A phenylalanine sat near the end of one of the target's helices, preceded by a glutamate and followed by a leucine, a tyrosine and an aspartate, placing oily and acidic side chains close together. The target was a phosphomevalonate dehydratase small subunit-like domain-containing protein from Mesorhizobium. All structures and binding effects described here were computed, and none was measured.

Target sequence: MKGLEKSVLKRVGTFQLAGEALGSALVFSHALSFWGGIDVETGEIIDHSHPGLGQNVAGRILVMASGRGSSSSSSVLAEAIRRGTAPAGIILQRPDPILAVGAIVAEFLYDISMPLVVCDISGIVSGDRIAIGVGEDGGAIVSGI

Starting binder sequence: MSEREERRRRIREFARRAREDPDVEIDEEHLDDYLEDARDEHPERYSPENERKARRRFRRLRRALRRAR

Co-folded model of the target and the binder:
């Protein structure tokens, strides 16, 4: 198995929105657009050109290099958070201001925090059990469980 | 064009720029546009405490994005 062993996986990242989450990783090499790419009522990936078509983000730790799509992705993410169909957390290789605004709006309207972390995503594979936590210095800790 | 439509146009413009150049910063005006648009959709959820939390997180986001460059 290439990548990290769970007992030694710890990665330090930066929160774009702080929080804690536990879940199985759902890792994509292609960016997922929340607008047009998921069914907000179910969390199902409905983008016919995305390799994750038919899979579900709800409660997972979504891992991808960056987001994609229009400003409507902020609103769709916020609504998915409200409905309980959003990922439990998102890990990105690069910051994404559109997803960050969506997470901030969800906290503003619904008082629900979905952690959004920027860190090195290499070696994380779908099905890995991931914890997102807050380190002693306030940074994001991404660890295998 | 209504105030709401003009606000939504500014939001779309910002999102296009952000996808083309991830170094584009979210400024206070863009955050205000997003928060006002969200409040119009759910006016019953407005809270001064939540607004303060959102603006604090916005400042943290700006710092994080600048450091990531």
């Amino acid at each position: 198995m290439k990548g990290l062993e769970k007992s030694v996986l710890k990665r330090v990242g930066t929160f774009q929105l702080a929080g804690e989450a536990l879940g199985s990783a759902l890792v994509f090499s292609h960016a997922l657009s929340f607008w047009g790419g998921i069914d907000v009522e179910t969390g199902e990936i409905i983008d016919h050109s995305h390799p994750g078509l038919g899979q579900n983000v709800a409660g997972r730790i979504l891992v991808m290099a960056s987001g994609r799509g229009s400003s409507s992705s902020s609103s769709v993410l916020a609504e998915a958070i409200r409905r309980g169909t959003a990922p439990a957390g998102i890990i990105l290789q690069r910051p994404d201001p559109i997803l960050a605004v969506g997470a901030i709006v969800a906290e503003f309207l619904y008082d629900i925090s979905m952690p959004l972390v920027v860190c090195d995503i290499s070696g994380i594979v779908s099905g890995d059990r991931i914890a997102i936590g807050v380190g002693e210095d306030g940074g994001a800790i991404v660890s295998g469980i | 064009m209504s105030e709401r439509e003009e606000r939504r146009r500014r939001i779309r413009e910002f999102a296009r720029r952000a996808r083309e150049d991830p170094d584009v910063e979210i400024d206070e005006e863009h955050l205000d546009d997003y928060l006002e648009d969200a409040r119009d959709e759910h006016p019953e959820r407005y809270s001064p405490e939540n607004e303060r939390k959102a603006r604090r997180r916005f400042r943290r986001l700006r710092r994080a994005l600048r450091r990531a460059r």

The starting design, a 69-residue minibinder with three helices, had no reliably predicted position on the target. Each mutant was built from, and compared with, the best design so far, called the parent. All mutations were in the binder.

Per the model, R12Y in helix 1, with F58L and L61F in helix 3, probably lowered affinity. The mutant traded a charge for a ring and exchanged two hydrophobic side chains. Neither it nor the parent docked convincingly, so contacts could not explain the loss.

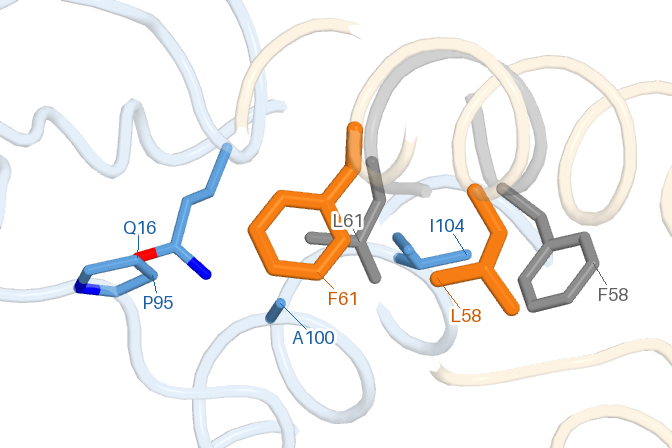
F58L and L61F near target Gln16, Pro95, Ala100 and Ile104, with old side chains gray, new ones orange and target residues blue. Only one of the repeated predictions is pictured each time, with dashes for its possible hydrogen bonds; the discussion ignores those that don't recur across predictions.

The way I read the prediction, I26E was a loss for binding. It replaced a hydrophobic loop residue with an acid, but placement remained uncertain and the cause unclear.

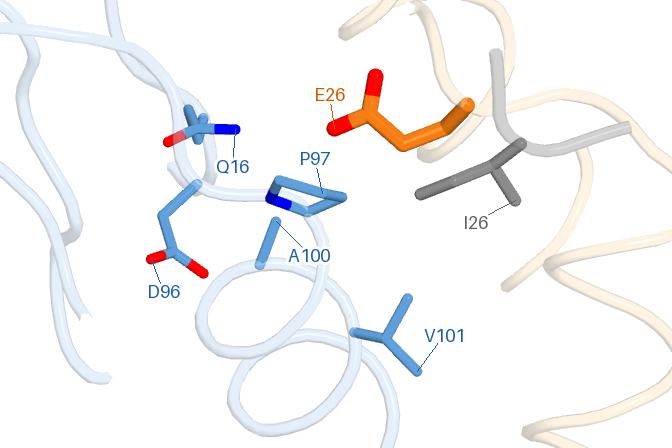
I26E with target Gln16, Asp96, Pro97, Ala100 and Val101.

Predicted affinity for the A38V mutant went down. Valine added branched bulk to helix 2 and generally suits helices less than alanine does, though there was still no dependable interface to interpret.

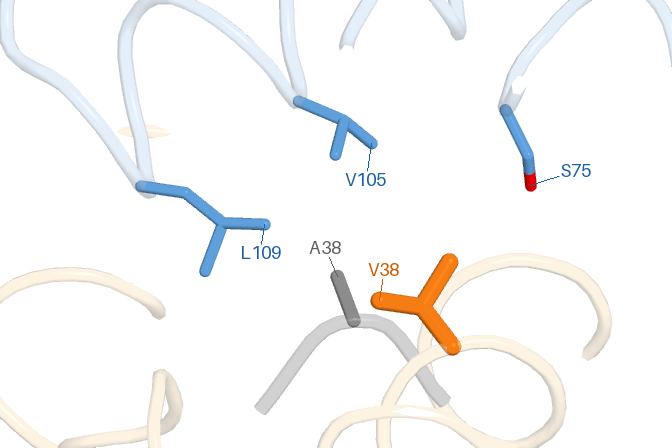
A38V with target Ser75, Val105 and Leu109.

Here A18V, D23N and K53R together raised predicted binding, and a defined interface appeared. Val18 in helix 1 nestled against the target's Pro97 and Ile98, while Arg53 in helix 3 formed a salt bridge with target Asp111. The loop residue Asn23 made no lasting contact. Hydrophobic packing and charge pairing were both plausible contributors, but could not be separated. This mutant became the parent.

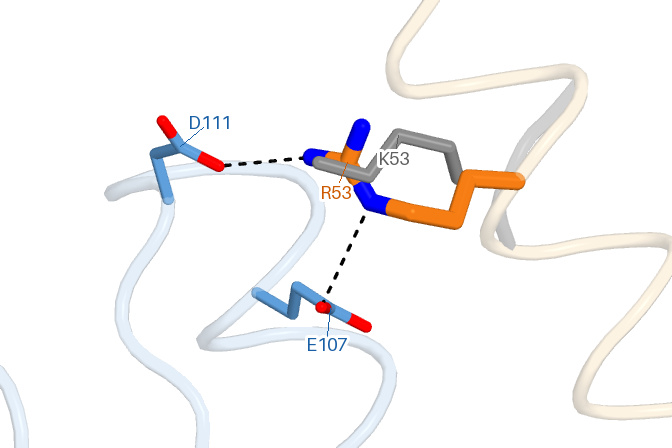
K53R with target Glu107 and Asp111.

Modelled binding after R19F and H42M was much weaker, and the docking became unreliable. Arg19 in helix 1 had hydrogen-bonded to the backbone of target Arg68 and Gly69, packed against Arg68 and Ile98, and paired with Asp96. His42, in a binder loop, had touched target Leu109 and hydrogen-bonded to Tyr110. The nonpolar replacements were ill suited to those polar roles, and either could have been responsible.

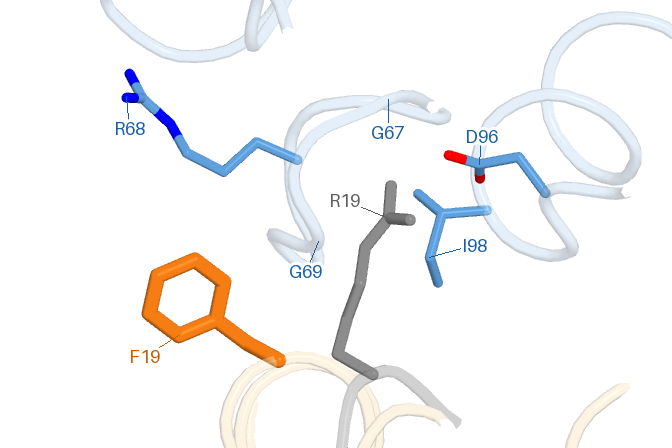
R19F with target Gly67, Arg68, Gly69, Asp96 and Ile98.

Per the model, L61F alone probably boosted affinity by a wide margin. Leucine had rested on target Gln16 and Ala100, and the larger ring reached Pro97 as well, a likely benefit since aromatic rings pack well against proline. Elsewhere, binder Arg45 gained a salt bridge to Asp111, and binder Ala64 met Gln16. The mutation was carried forward.

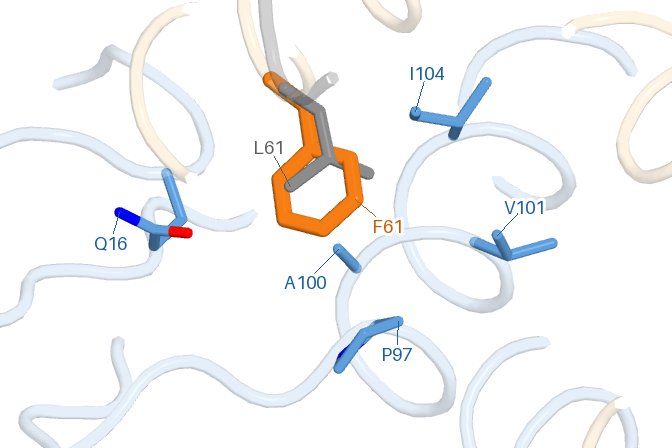
L61F with target Gln16, Pro97, Ala100, Val101 and Ile104.

As I read the model, R45F was a large loss for binding. This loop arginine had hydrogen-bonded to the backbone of target Phe108 and Leu109, leaned on Leu109 and paired with Asp111. Carbonyls at the end of a helix welcome a positively charged donor, and removing it may explain why the mutant had no trustworthy placement.

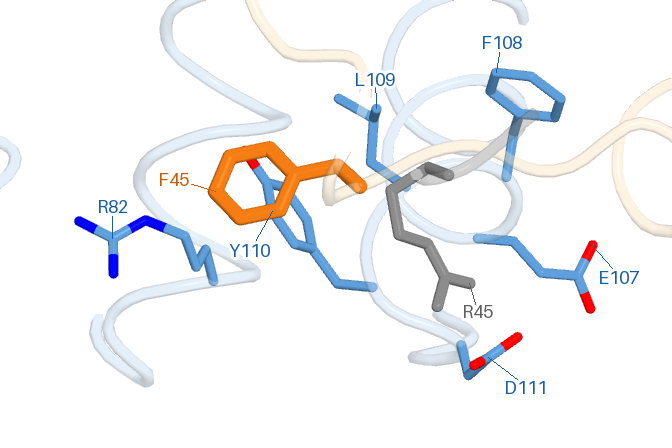
R45F, laid onto the earlier design's pose, with target Glu107, Phe108, Leu109, Tyr110 and Asp111.

Predicted affinity for the R39K and S47K double mutant went up. Neither original residue had engaged the target consistently. Lys39 in helix 2 now lay against target Phe108, and Lys47 in the loop paired with Asp111. The binder's Tyr46 gained packing on Phe108 and its Asn50 a hydrogen bond to Asp111, while Arg45 gave up that aspartate and met Tyr110. With contacts rearranged so widely, neither lysine could take sole credit. Both were kept.

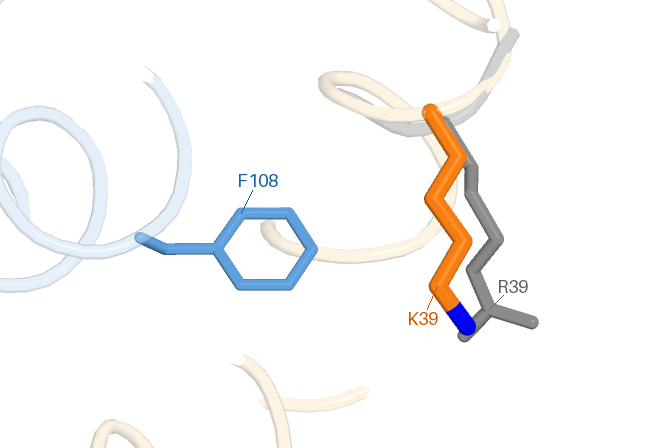
R39K with target Phe108.

Here V24F raised predicted binding and joined the parent. Neither valine nor phenylalanine at this loop position held a contact with the target, so the interface did not explain the gain.

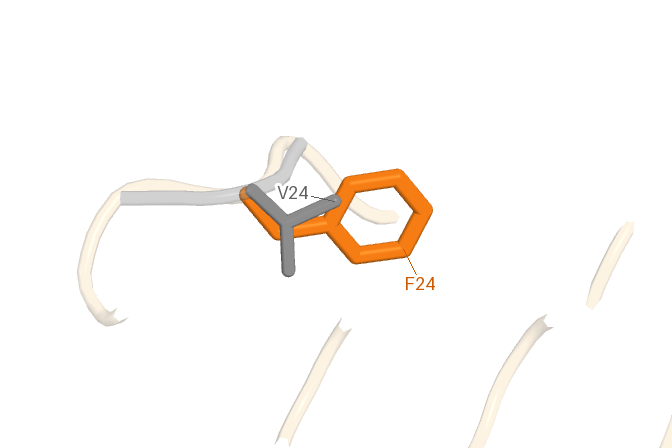
V24F, with no target residue close enough to be drawn.

Computed binding after R57I, F58N and L65N, all in helix 3, was far weaker, with no reliable docking. Arg57 had packed against target Leu17 and Ile104 while pairing with Glu107. Phe58 had also covered Ile104, and Leu65 had touched Pro95. The mutant removed a complementary charge and put polar amides opposite oily surface, and any of these changes might have mattered.

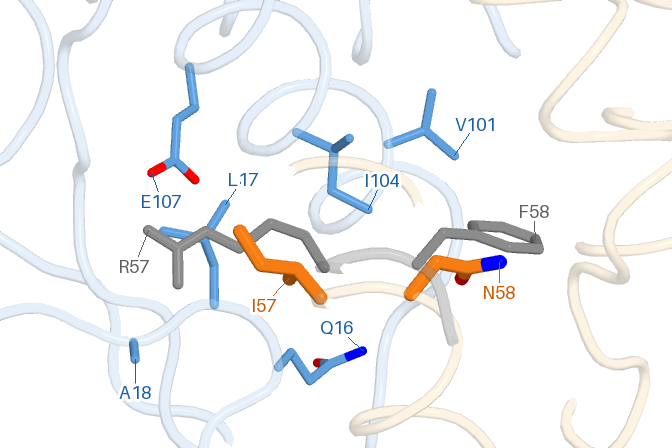
R57I and F58N with target Gln16, Leu17, Val101, Ile104 and Glu107.

Per the model, F61Y probably lowered affinity sharply. Tyrosine retained the contacts with target Gln16, Pro97 and Ala100, although binder Ala68 lost its hold on Pro95. The contacts barely explained so large a drop. One possibility was that the hydroxyl sat in a tight, mostly nonpolar spot without a hydrogen-bond partner.

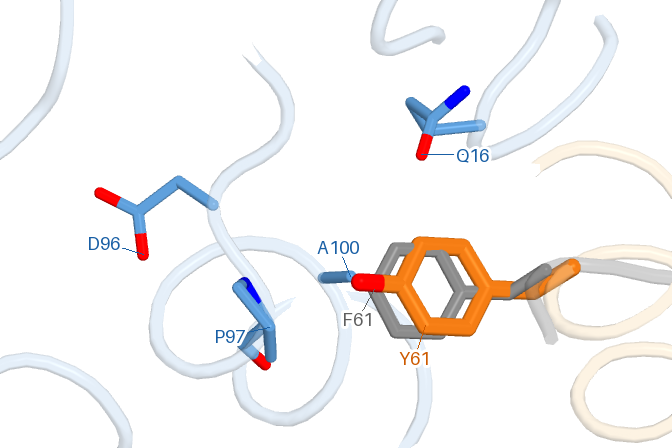
F61Y with target Gln16, Asp96, Pro97 and Ala100.

The way I saw the prediction, H42Y was roughly a non-event for binding. Both rings lay against target Leu109. Binder Arg57 gained a hydrogen bond to the backbone of target Ala18, while Arg45 lost its own to Leu109. The position seemed to accept either polar ring, and the parent kept histidine.

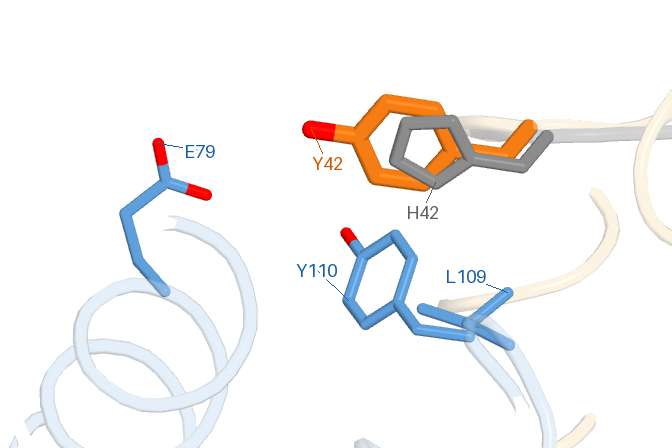
H42Y with target Glu79, Leu109 and Tyr110.

Predicted affinity for the R12N, R19D and A38V mutant went down steeply, and its placement became uncertain. Arg12 had only grazed target Ser71. Aspartate at 19, however, removed arginine's hydrogen bonds to the target backbone and could have repelled Asp96. Ala38 had fitted against target Phe108 and Leu109, where valine might have been crowded. Both were reasonable suspects, but neither was tested alone on this parent.

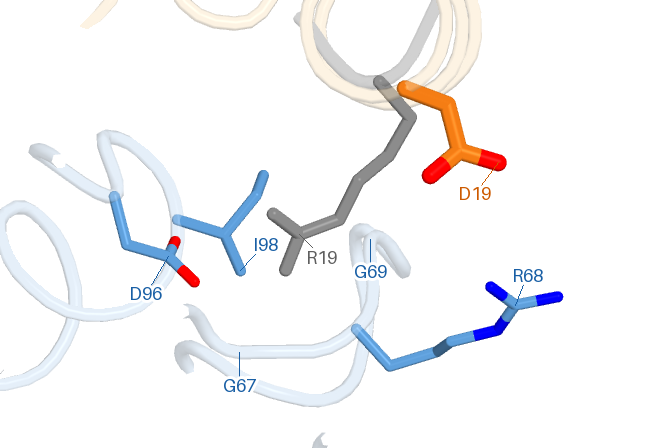
R19D with target Gly67, Arg68, Gly69, Asp96 and Ile98.

Here I11L and R45H lowered predicted binding. Either side chain at 11, in helix 1, merely brushed target Ser71. His45 preserved arginine's hydrogen bond to the Leu109 backbone and its packing on Leu109 and Tyr110, and new contacts even appeared elsewhere. The contacts therefore left the loss unexplained, though a mostly neutral histidine might have suited this acidic neighborhood less well.

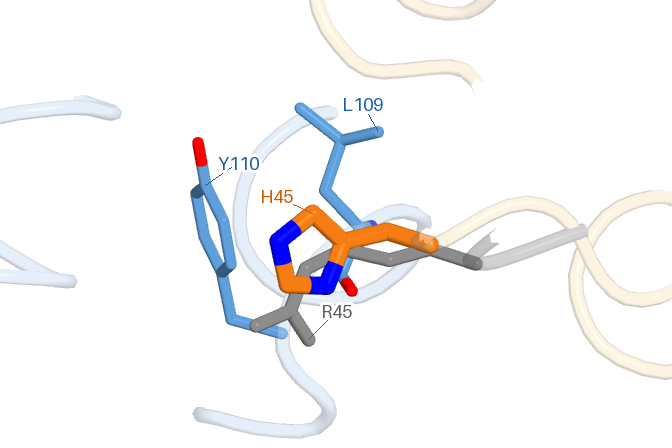
R45H with target Leu109 and Tyr110.

Binding after Y46F and A64D was predicted to be much weaker. Position 46 still packed on target Phe108 without its hydroxyl. Ala64 in helix 3 had skimmed target Thr14, Phe15 and Gln16, whereas aspartate brushed only Thr14 and Phe15, and binder Ala68 left Pro95. An unpaired charge beside the target's strand could have been costly, but the lost hydroxyl could not be ruled out.

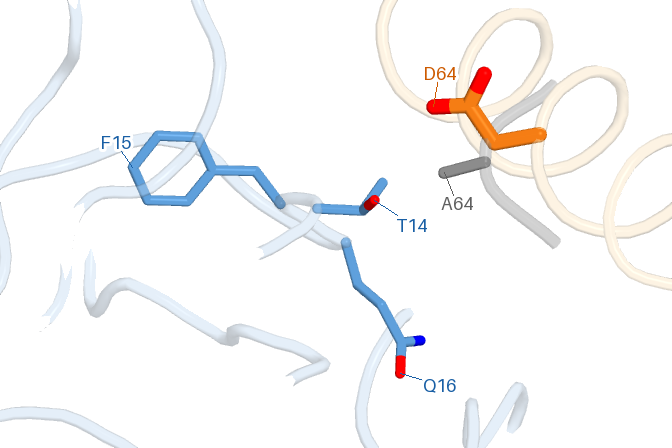
A64D with target Thr14, Phe15 and Gln16.

Per the model, F61L probably did little to alter affinity. Leucine kept target Gln16 and Ala100 but lost Pro97, while binder Phe58 picked up Val101 and Ala68 lost Pro95. This reversal did not undo the earlier large gain, so the ring's value apparently depended on the rest of the binder, which had since changed. The parent retained phenylalanine.

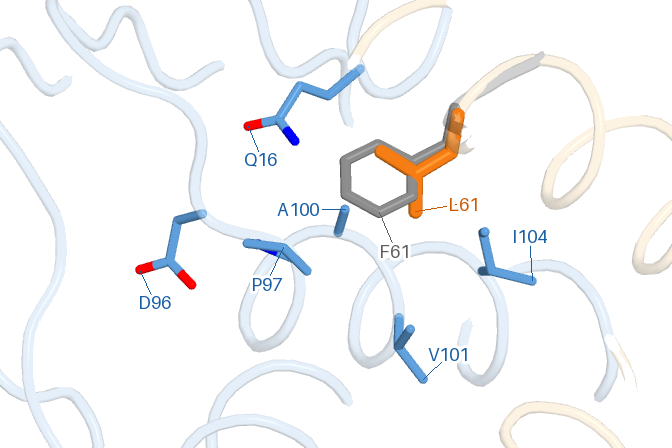
F61L with target Gln16, Pro97, Ala100, Val101 and Ile104.

The best design overall carried A18V, D23N, V24F, R39K, S47K, K53R and L61F. It had a confidently modelled interface and was predicted to bind far better than the starting design.

Final binder sequence: MSEREERRRRIREFARRVREDPNFEIDEEHLDDYLEDAKDEHPERYKPENERRARRRFRRFRRALRRAR

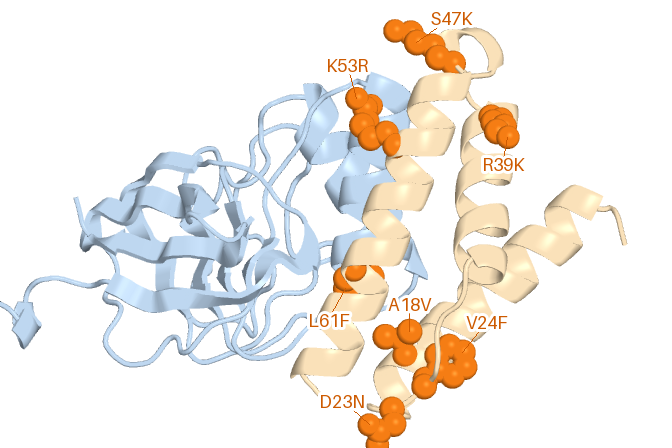
The whole final complex, with the target pale blue, the binder pale orange and side chains that differ from the start as orange spheres.

The predictions favored a binder that covered the target's hydrophobic helix face. Target Phe108 was surrounded by binder residues including Leu35, Ala38, Lys39, Tyr46 and Ala54. Further along, the binder's Tyr34 covered Val101 and Val105, Phe58 covered Ile104, and Val18 covered Pro97 and Ile98. Position 61 did best with phenylalanine or, in the final background, leucine, and position 42 accepted histidine or tyrosine.

Around that patch, the models favored positive side chains: binder Arg19 for target Asp96 and the Arg68–Gly69 backbone, Arg45 at the helix end, and Lys47, Arg53 and Arg57 facing Glu107 and Asp111. The clearest changes to avoid were tyrosine at 61 and phenylalanine at 45. With less certainty, because they came in combination, the predictions also argued against replacing Arg19, enlarging Ala38, stripping charge or hydrophobic bulk from the contact face of helix 3, and placing an acid at 64.